Engineer: The target is a bacterial thiamine pyrophosphate enzyme N-terminal TPP-binding domain-containing protein.

Target sequence: MSADSPAAHASAPYRQSAAESFHRALRAGGVDFAAYIPDSLLDPIEALLEADPGVRTVVCTREDEGVAIAMGAYLGGKRPVALMEGSGLGMSGLVLARGLVQRTPLLLIASHNRVLGGQFDYHAATRLVGEGTLQGLGIPYLVLHDVAMIETVVREALLTVWGQKLPVGLFVPRHVIRTD

Starting minibinder: SDDDDKKEELEYLFIALIAIFGLDVDDLDEALDKIEKSDFYKSSKTLKKLFKELSREEIKETLKKAKKRLR

Predicted structure:
């Protein structure tokens, strides 16, 4: 086993420029707090947030816990993002529903392991559970397919989140953040 | 400081418990007892860690601060 922590993202085929676009857009939108459950697809975004002294980060072990602390942080004067693997939104259904009732805004960034194509995959539970939870709660979301649109989409999502006091979901497909 | 970071995390969790989960108890000791018996606490590694690492007095002061912040 190699203890290759400083070079871990350099040895993985991440699209670092995409992670940098996410980080830049989040900061430009005023995000100063991030609650996340570690996810290999979102790792380069999480790493940039961890390294940014303007962002308070909290690593959580359950997705509903991450959503809860992010919502509390908003009410405490922060501008939060929550990051998780997309199926984790299914773990968060109750806390998200309560946040809707209390009009607590939150940007949700979730990995999307499979993109819906011409063929359904029974093991694509992340897509079904993650999108299904947001659809069932009436939470607006989109799947961010275009690397060139990251900054625009994140900016518009944050304007909606802060201005409308609503949660918004952004799904990050593998091809946006990985090069393989 | 590390203690200030822990109190901030706890404050935000308490704010969520009050405002989002509807904790409606004025007495601080009764509120903490209800929190410790809740399903949220039992499944929250973060909250359990904070309750273990902070003194009871610090936890109560943080809950009072969270309540005051919500008016």
């Amino acid at each position: 086993m190699s203890a290759d922590s400083p070079a871990a993202h350099a040895s993985a085929p991440y699209r670092q420029s995409a992670a940098e676009s996410f980080h830049r857009a989040l900061r430009a939108g005023g995000v100063d707090f991030a609650a996340y459950i570690p996810d290999s697809l979102l790792d380069p975004i999480e790493a940039l947030l961890e390294a940014d002294p303007g962002v308070r980060t909290v690593v959580c072990t359950r997705e509903d816990e991450g959503v809860a602390i992010a919502m509390g942080a908003y009410l405490g004067g922060k501008r939060p993002v929550a990051l998780m693997e997309g199926s984790g939104l299914g773990m968060s259904g109750l806390v998200l529903a309560r946040g809707l009732v209390q009009r607590t805004p939150l940007l949700l960034i979730a990995s999307h392991n499979r993109v819906l194509g011409g063929q359904f995959d029974y093991h694509a539970a992340t897509r079904l559970v993650g999108e299904g939870t947001l659809q069932g709660l009436g939470i607006p979301y989109l799947v961010l397919h275009d690397v060139a649109m990251i900054e625009t989409v994140v900016r518009e999502a944050l304007l909606t989140v802060w201005g409308q006091k609503l949660p918004v979901g952004l799904f990050v497909p593998r091809h946006v953040i990985r090069t393989d | 400081s590390d203690d200030d970071d822990k109190k901030e995390e706890l404050e935000y969790l308490f704010i969520a418990l009050i405002a989002i989960f509807g904790l409606d108890v004025d007495d601080l000791d009764e509120a903490l007892d209800k929190i410790e018996k809740s399903d949220f606490y039992k499944s929250s590694k973060t909250l359990k860690k904070l309750f273990k690492e902070l003194s009871r007095e610090e936890i109560k002061e943080t809950l009072k601060k969270a309540k005051k912040r919500l008016r």

Analyst: All structures and outcomes here come from computational prediction, not from measurement.

Engineer: The first variant makes Tyr12→Phe and Phe21→Tyr in the binder's helix 1. Tyr12 rests against the target's Phe33, Gly72 and Ala73, and Phe21 against its Val95 and Arg98. What happens?

Analyst: The modelled interface improves, making this the parent for further swaps. Phe12 also reaches target Gly76 and Lys78, Tyr21 keeps the same partners, and binder Phe40 loses contact with target Glu65. Either swap could be responsible.

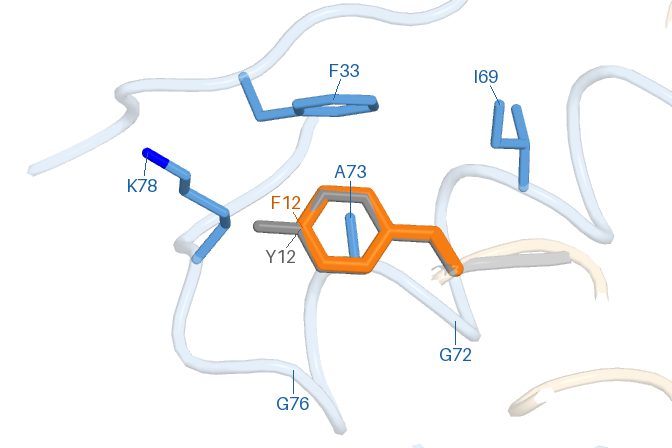
Tyr12→Phe near target Phe33, Gly72 and Ala73, with the old side chain gray, the new one orange and target residues blue. In every panel, a dashed line is a polar contact in that particular model; some don't hold up in repeat predictions, and the text doesn't count them.

Engineer: What about Ser43→Asn in helix 3, where serine touches target Arg62?

Analyst: It is expected to help, and is carried forward. Asn43 also touches Arg62; its larger amide may fit better, though the contacts don't explain the gain.

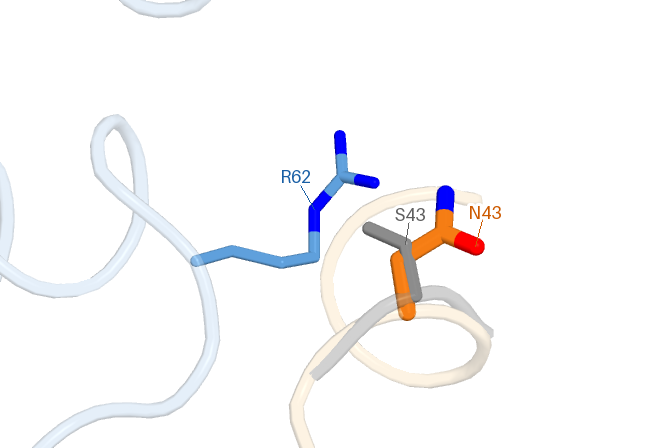
Ser43→Asn beside target Arg62.

Engineer: And Phe12→Leu with Ile20→Tyr? Phe12 covers the target's Phe33 patch, while Ile20, in helix 1, meets target Met71, Arg98 and Gln102.

Analyst: Predicted binding is greatly reduced, with no reliable placement of the binder. Losing a flat ring at 12 or crowding position 20 could each be the cause.

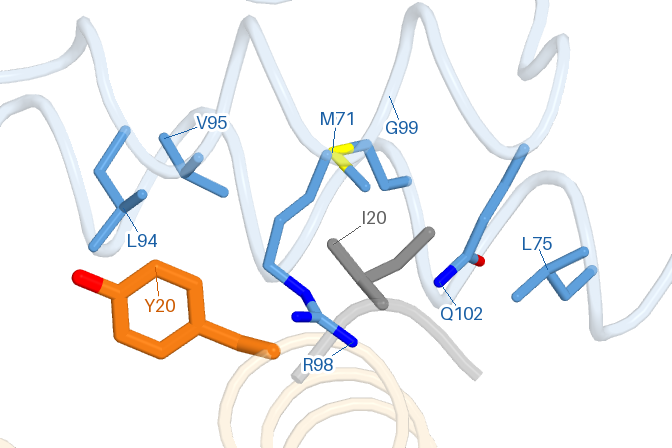
Ile20→Tyr among target Met71, Arg98 and Gln102.

Engineer: What does Phe12→Tyr do alone, on that patch around target Phe33 and Gly72?

Analyst: The modelled interface deteriorates sharply. Tyrosine touches the same residues, so its hydroxyl may be costly to bury on this largely nonpolar surface. That suggests Phe12 contributed to the first gain.

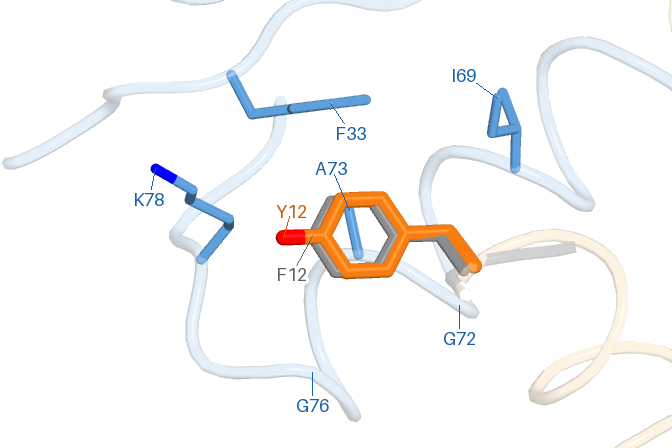
Phe12→Tyr against target Phe33, Gly72 and Ala73.

Engineer: How does Ile20→Leu fare? Ile20 lies against target Met71, Arg98 and Gln102, with a backbone hydrogen bond to Arg98.

Analyst: Predicted binding is essentially unchanged, and the parent keeps isoleucine. Leucine preserves all those contacts, probably because it is similarly sized and equally nonpolar.

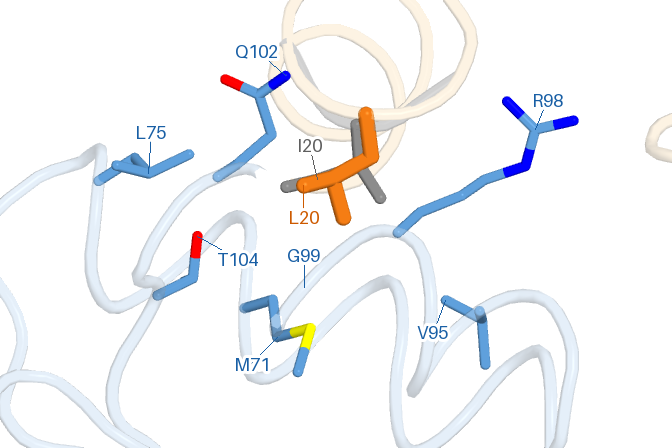
Ile20→Leu near target Met71, Arg98 and Gln102.

Engineer: Take Ala19→Asn and Tyr21→Phe, both in helix 1. Ala19 grazes target Leu75 and Gln102, and Tyr21 contacts target Val95.

Analyst: This variant is predicted to bind far more weakly, and its position is uncertain. Phe21 was compatible with the starting interface, so suspicion falls on asparagine, which is polar and less suited to helices than alanine, but it isn't isolated.

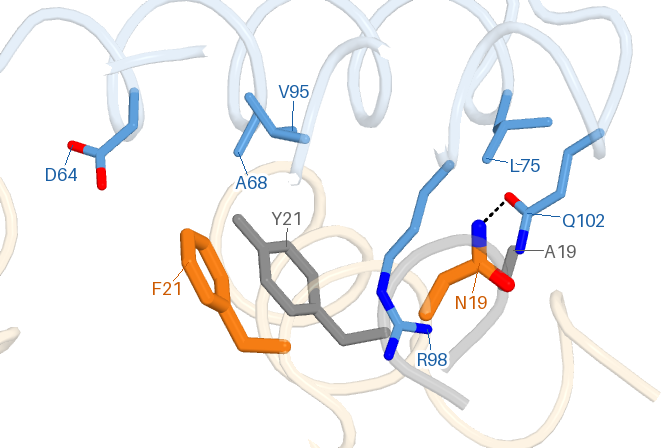
Ala19→Asn and Tyr21→Phe with target Leu75, Val95 and Gln102.

Engineer: In helix 5, Arg69 touches target Gly76 and hydrogen-bonds to its backbone. What of Arg69→Gln?

Analyst: That swap is expected to hurt badly, leaving no dependable model of the complex. Glutamine is shorter and neutral, so it probably cannot engage the backbone carbonyl as arginine does.

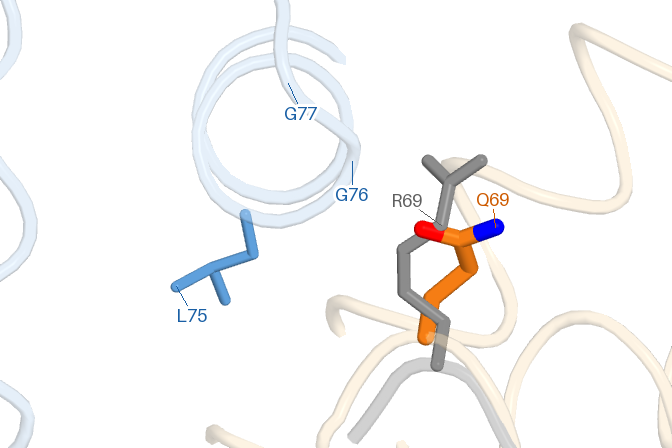
Arg69→Gln beside target Leu75, Gly76 and Gly77.

Engineer: Suppose Tyr21→Phe comes with Asn43→Ser. The parent's residues touch target Val95 and Arg62, respectively.

Analyst: Predicted binding is reduced. Phe21 meets target Val95 and Arg98, and Ser43 makes a backbone hydrogen bond to Arg62. The loss fits the earlier benefit of Asn43, leaving the value of Tyr21's hydroxyl unsettled.

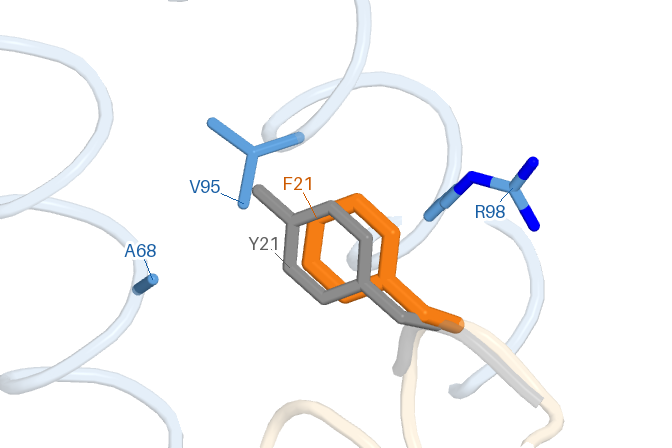
Tyr21→Phe near target Ala68, Val95 and Arg98.

Engineer: How about Glu8→Met in helix 1 and Leu47→Ile in helix 4? Glu8 forms salt bridges with target Arg56 and Lys78, while Leu47 only brushes target Glu65.

Analyst: Together they are predicted to weaken binding greatly, and no clear binding arrangement emerges. Methionine cannot form salt bridges, a plausible cause, though isoleucine's branching might also disturb helix 4.

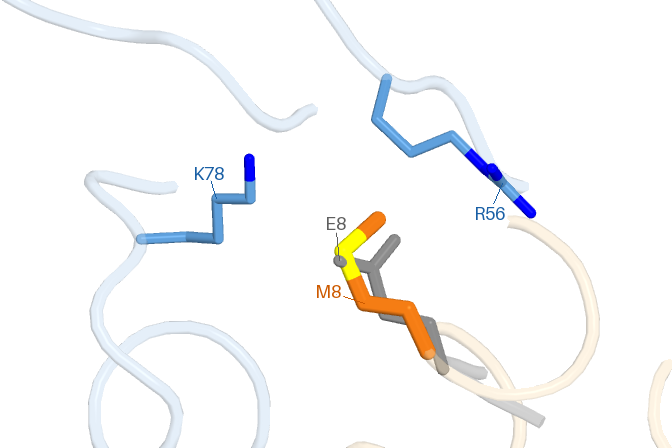
Glu8→Met with target Arg56 and Lys78.

Engineer: And Glu8→Arg with Leu47→Phe, starting from those same contacts?

Analyst: The modelled interface deteriorates severely, and the new contacts can't be trusted. Arginine would bring positive charge toward two positive target residues, so repulsion is plausible. The bulkier Phe47 may contribute too.

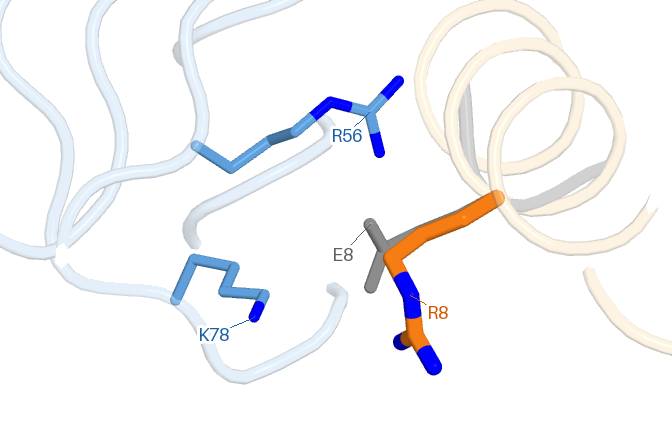
Glu8→Arg laid onto the parent's pose, near target Arg56 and Lys78.

Engineer: Consider Asp5→Tyr with Ile20→Val. Asp5, in helix 1, holds target Arg56 through a salt bridge and a backbone hydrogen bond; Ile20 meets target Met71, Arg98 and Gln102.

Analyst: Predicted binding is much reduced, without a credible docked structure. Tyrosine removes a charge and valine shortens a nonpolar contact; either or both could matter.

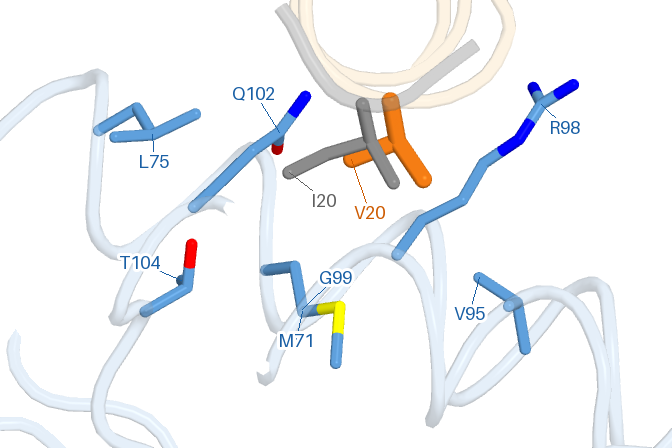
Ile20→Val among target Met71, Arg98 and Gln102.

Engineer: What follows from Glu9→Asp and Ala16→Pro in helix 1? Glu9 forms a salt bridge with target Arg56 and touches its Val58 and Ile69. Ala16 sits against target Ala68.

Analyst: The pair is expected to hurt greatly, and the binder can't be placed with confidence. Aspartate keeps the charge, whereas proline breaks a helix's hydrogen bonding, making it the likelier culprit, though this variant can't separate them.

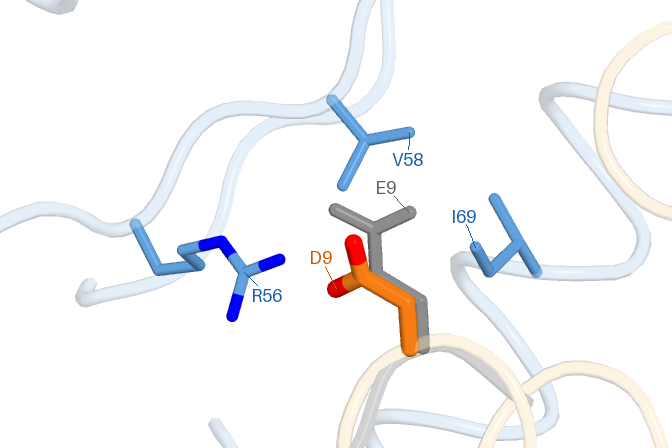
Glu9→Asp laid onto the parent's pose, near target Arg56, Val58 and Ile69.

Engineer: And Phe12→His with Ser44→Pro? Phe12 lies over target Gly72 and Ala73, and Ser44, in a loop, hydrogen-bonds to target Glu65.

Analyst: The variant is predicted to bind much more weakly, with its geometry unresolved. Histidine makes the ring polar, and proline removes a hydroxyl and constrains the loop. Both are plausible liabilities.

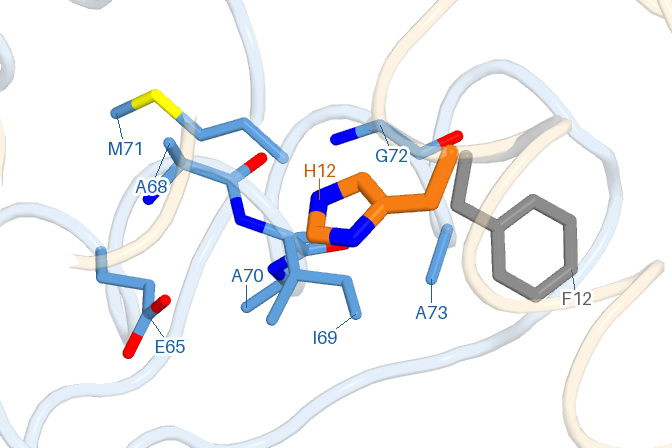
Phe12→His laid onto the parent's pose, by target Ile69, Gly72 and Ala73.

Engineer: Asn43 touches target Arg62. What does Asn43→Lys do?

Analyst: It is predicted to weaken binding. Lysine still reaches Arg62, but likely pays for putting like charges together.

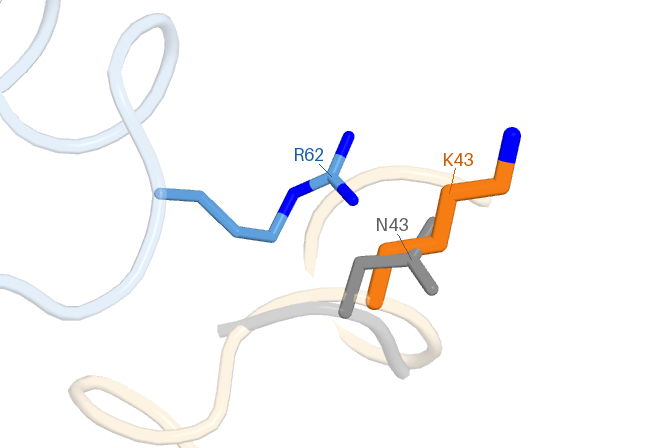
Asn43→Lys beside target Arg62.

Engineer: Now Glu9→Asp comes with Ile15→Leu, also in helix 1. Glu9 contacts target Arg56, Val58 and Ile69, and Ile15 contacts target Gly72 and Leu75.

Analyst: This variant is predicted to bind more tightly and becomes the parent. Asp9 keeps the salt bridge and Ile69 contact but leaves Val58, while Leu15 retains both partners. Binder Lys45 gains a backbone hydrogen bond to target Glu65, and binder Asp5 loses its backbone bond to Arg56. The binder may settle differently, though neither swap can take sole credit. Aspartate's acceptance here points further toward Pro16 as the earlier problem.

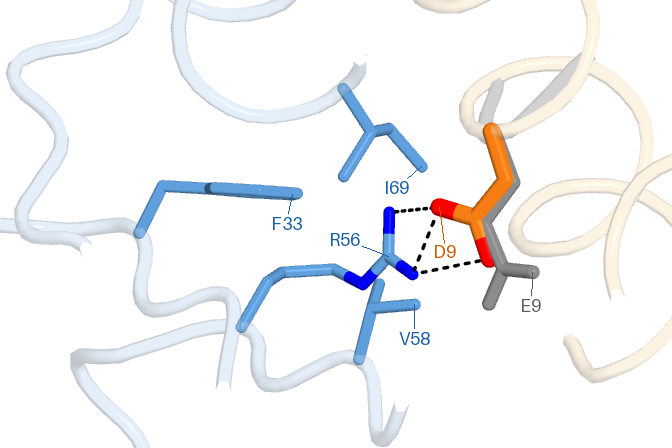
Glu9→Asp with target Arg56, Val58 and Ile69.

Engineer: What about Ile18→Arg in helix 1 and Ala31→Leu in helix 2? Neither old residue consistently touches the target.

Analyst: The modelled interface deteriorates greatly. The new residues make no steady contact either, while binder Ile20 gains a backbone hydrogen bond to target Arg98 and loses touch with target Gln102. The contacts hardly explain such a loss; the binder's own packing may be disturbed.

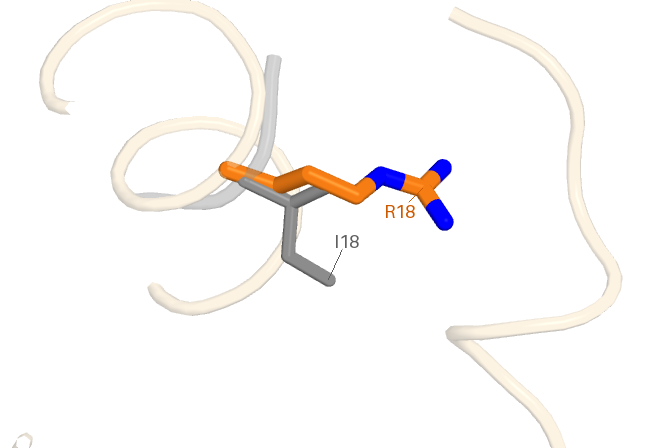
Ile18→Arg, with no target residue close enough to draw.

Engineer: And Ile20→Leu with Tyr21→Asp? Ile20 meets target Met71, Arg98 and Gln102, and Tyr21 rests on target Val95.

Analyst: Predicted binding is sharply reduced. Leu20 keeps the same partners, while Asp21 trades the Val95 contact for a salt bridge with Arg98. Since Ile20→Leu alone was neutral in an earlier parent, the likely cause is Asp21, whose charge pair apparently cannot replace an aromatic ring.

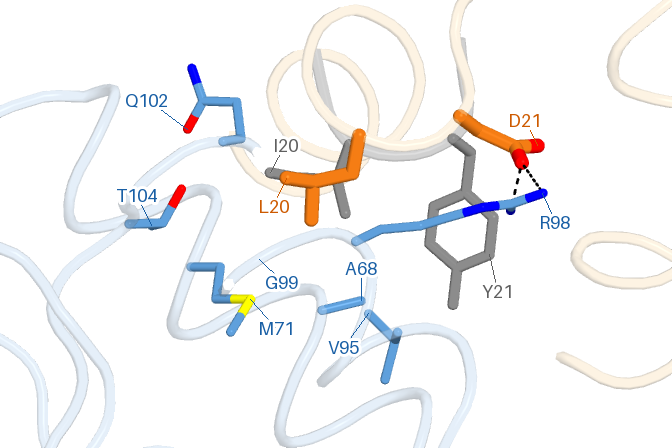
Ile20→Leu and Tyr21→Asp near target Met71, Val95 and Arg98.

Engineer: Which design comes out best overall?

Analyst: The one carrying Glu9→Asp, Tyr12→Phe, Ile15→Leu, Phe21→Tyr and Ser43→Asn. It has a confidently modelled interface and is predicted to bind far more tightly than the start.

Final sequence: SDDDDKKEDLEFLFLALIAIYGLDVDDLDEALDKIEKSDFYKNSKTLKKLFKELSREEIKETLKKAKKRLR

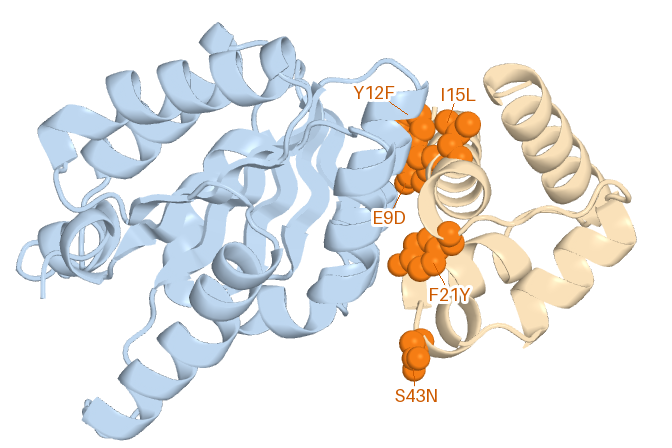
The final complex, with the target pale blue, the binder pale orange and side chains that differ from the start as orange spheres.

Engineer: So what does this target want from a binder?

Analyst: The predictions favor a helix 1 that begins with acidic residues and continues with a nonpolar face. Binder Asp5, Glu8 and Asp9 pair with target Arg56, while binder Phe12, Leu13, Leu15 and Ala16 cover the target helix from Ala68 to Gly76. Position 12 prefers phenylalanine, 20 accepts isoleucine or leucine, and 21 appears to want an aromatic ring against target Val95.

Elsewhere, they favor neutral Asn43 beside target Arg62 and the long Arg69 reaching the backbone of target Gly76. Binder Ser44, Lys45 and Thr46 hydrogen-bond to target Glu65, with binder Phe40 alongside.

Single swaps argue against tyrosine at 12, lysine at 43 and glutamine at 69. Paired swaps suggest, less firmly, avoiding loss of the acidic charges, proline at 16 or 44, asparagine at 19 and aspartate at 21. Even larger side chains at 18 and 31, away from the target, are together predicted to be costly.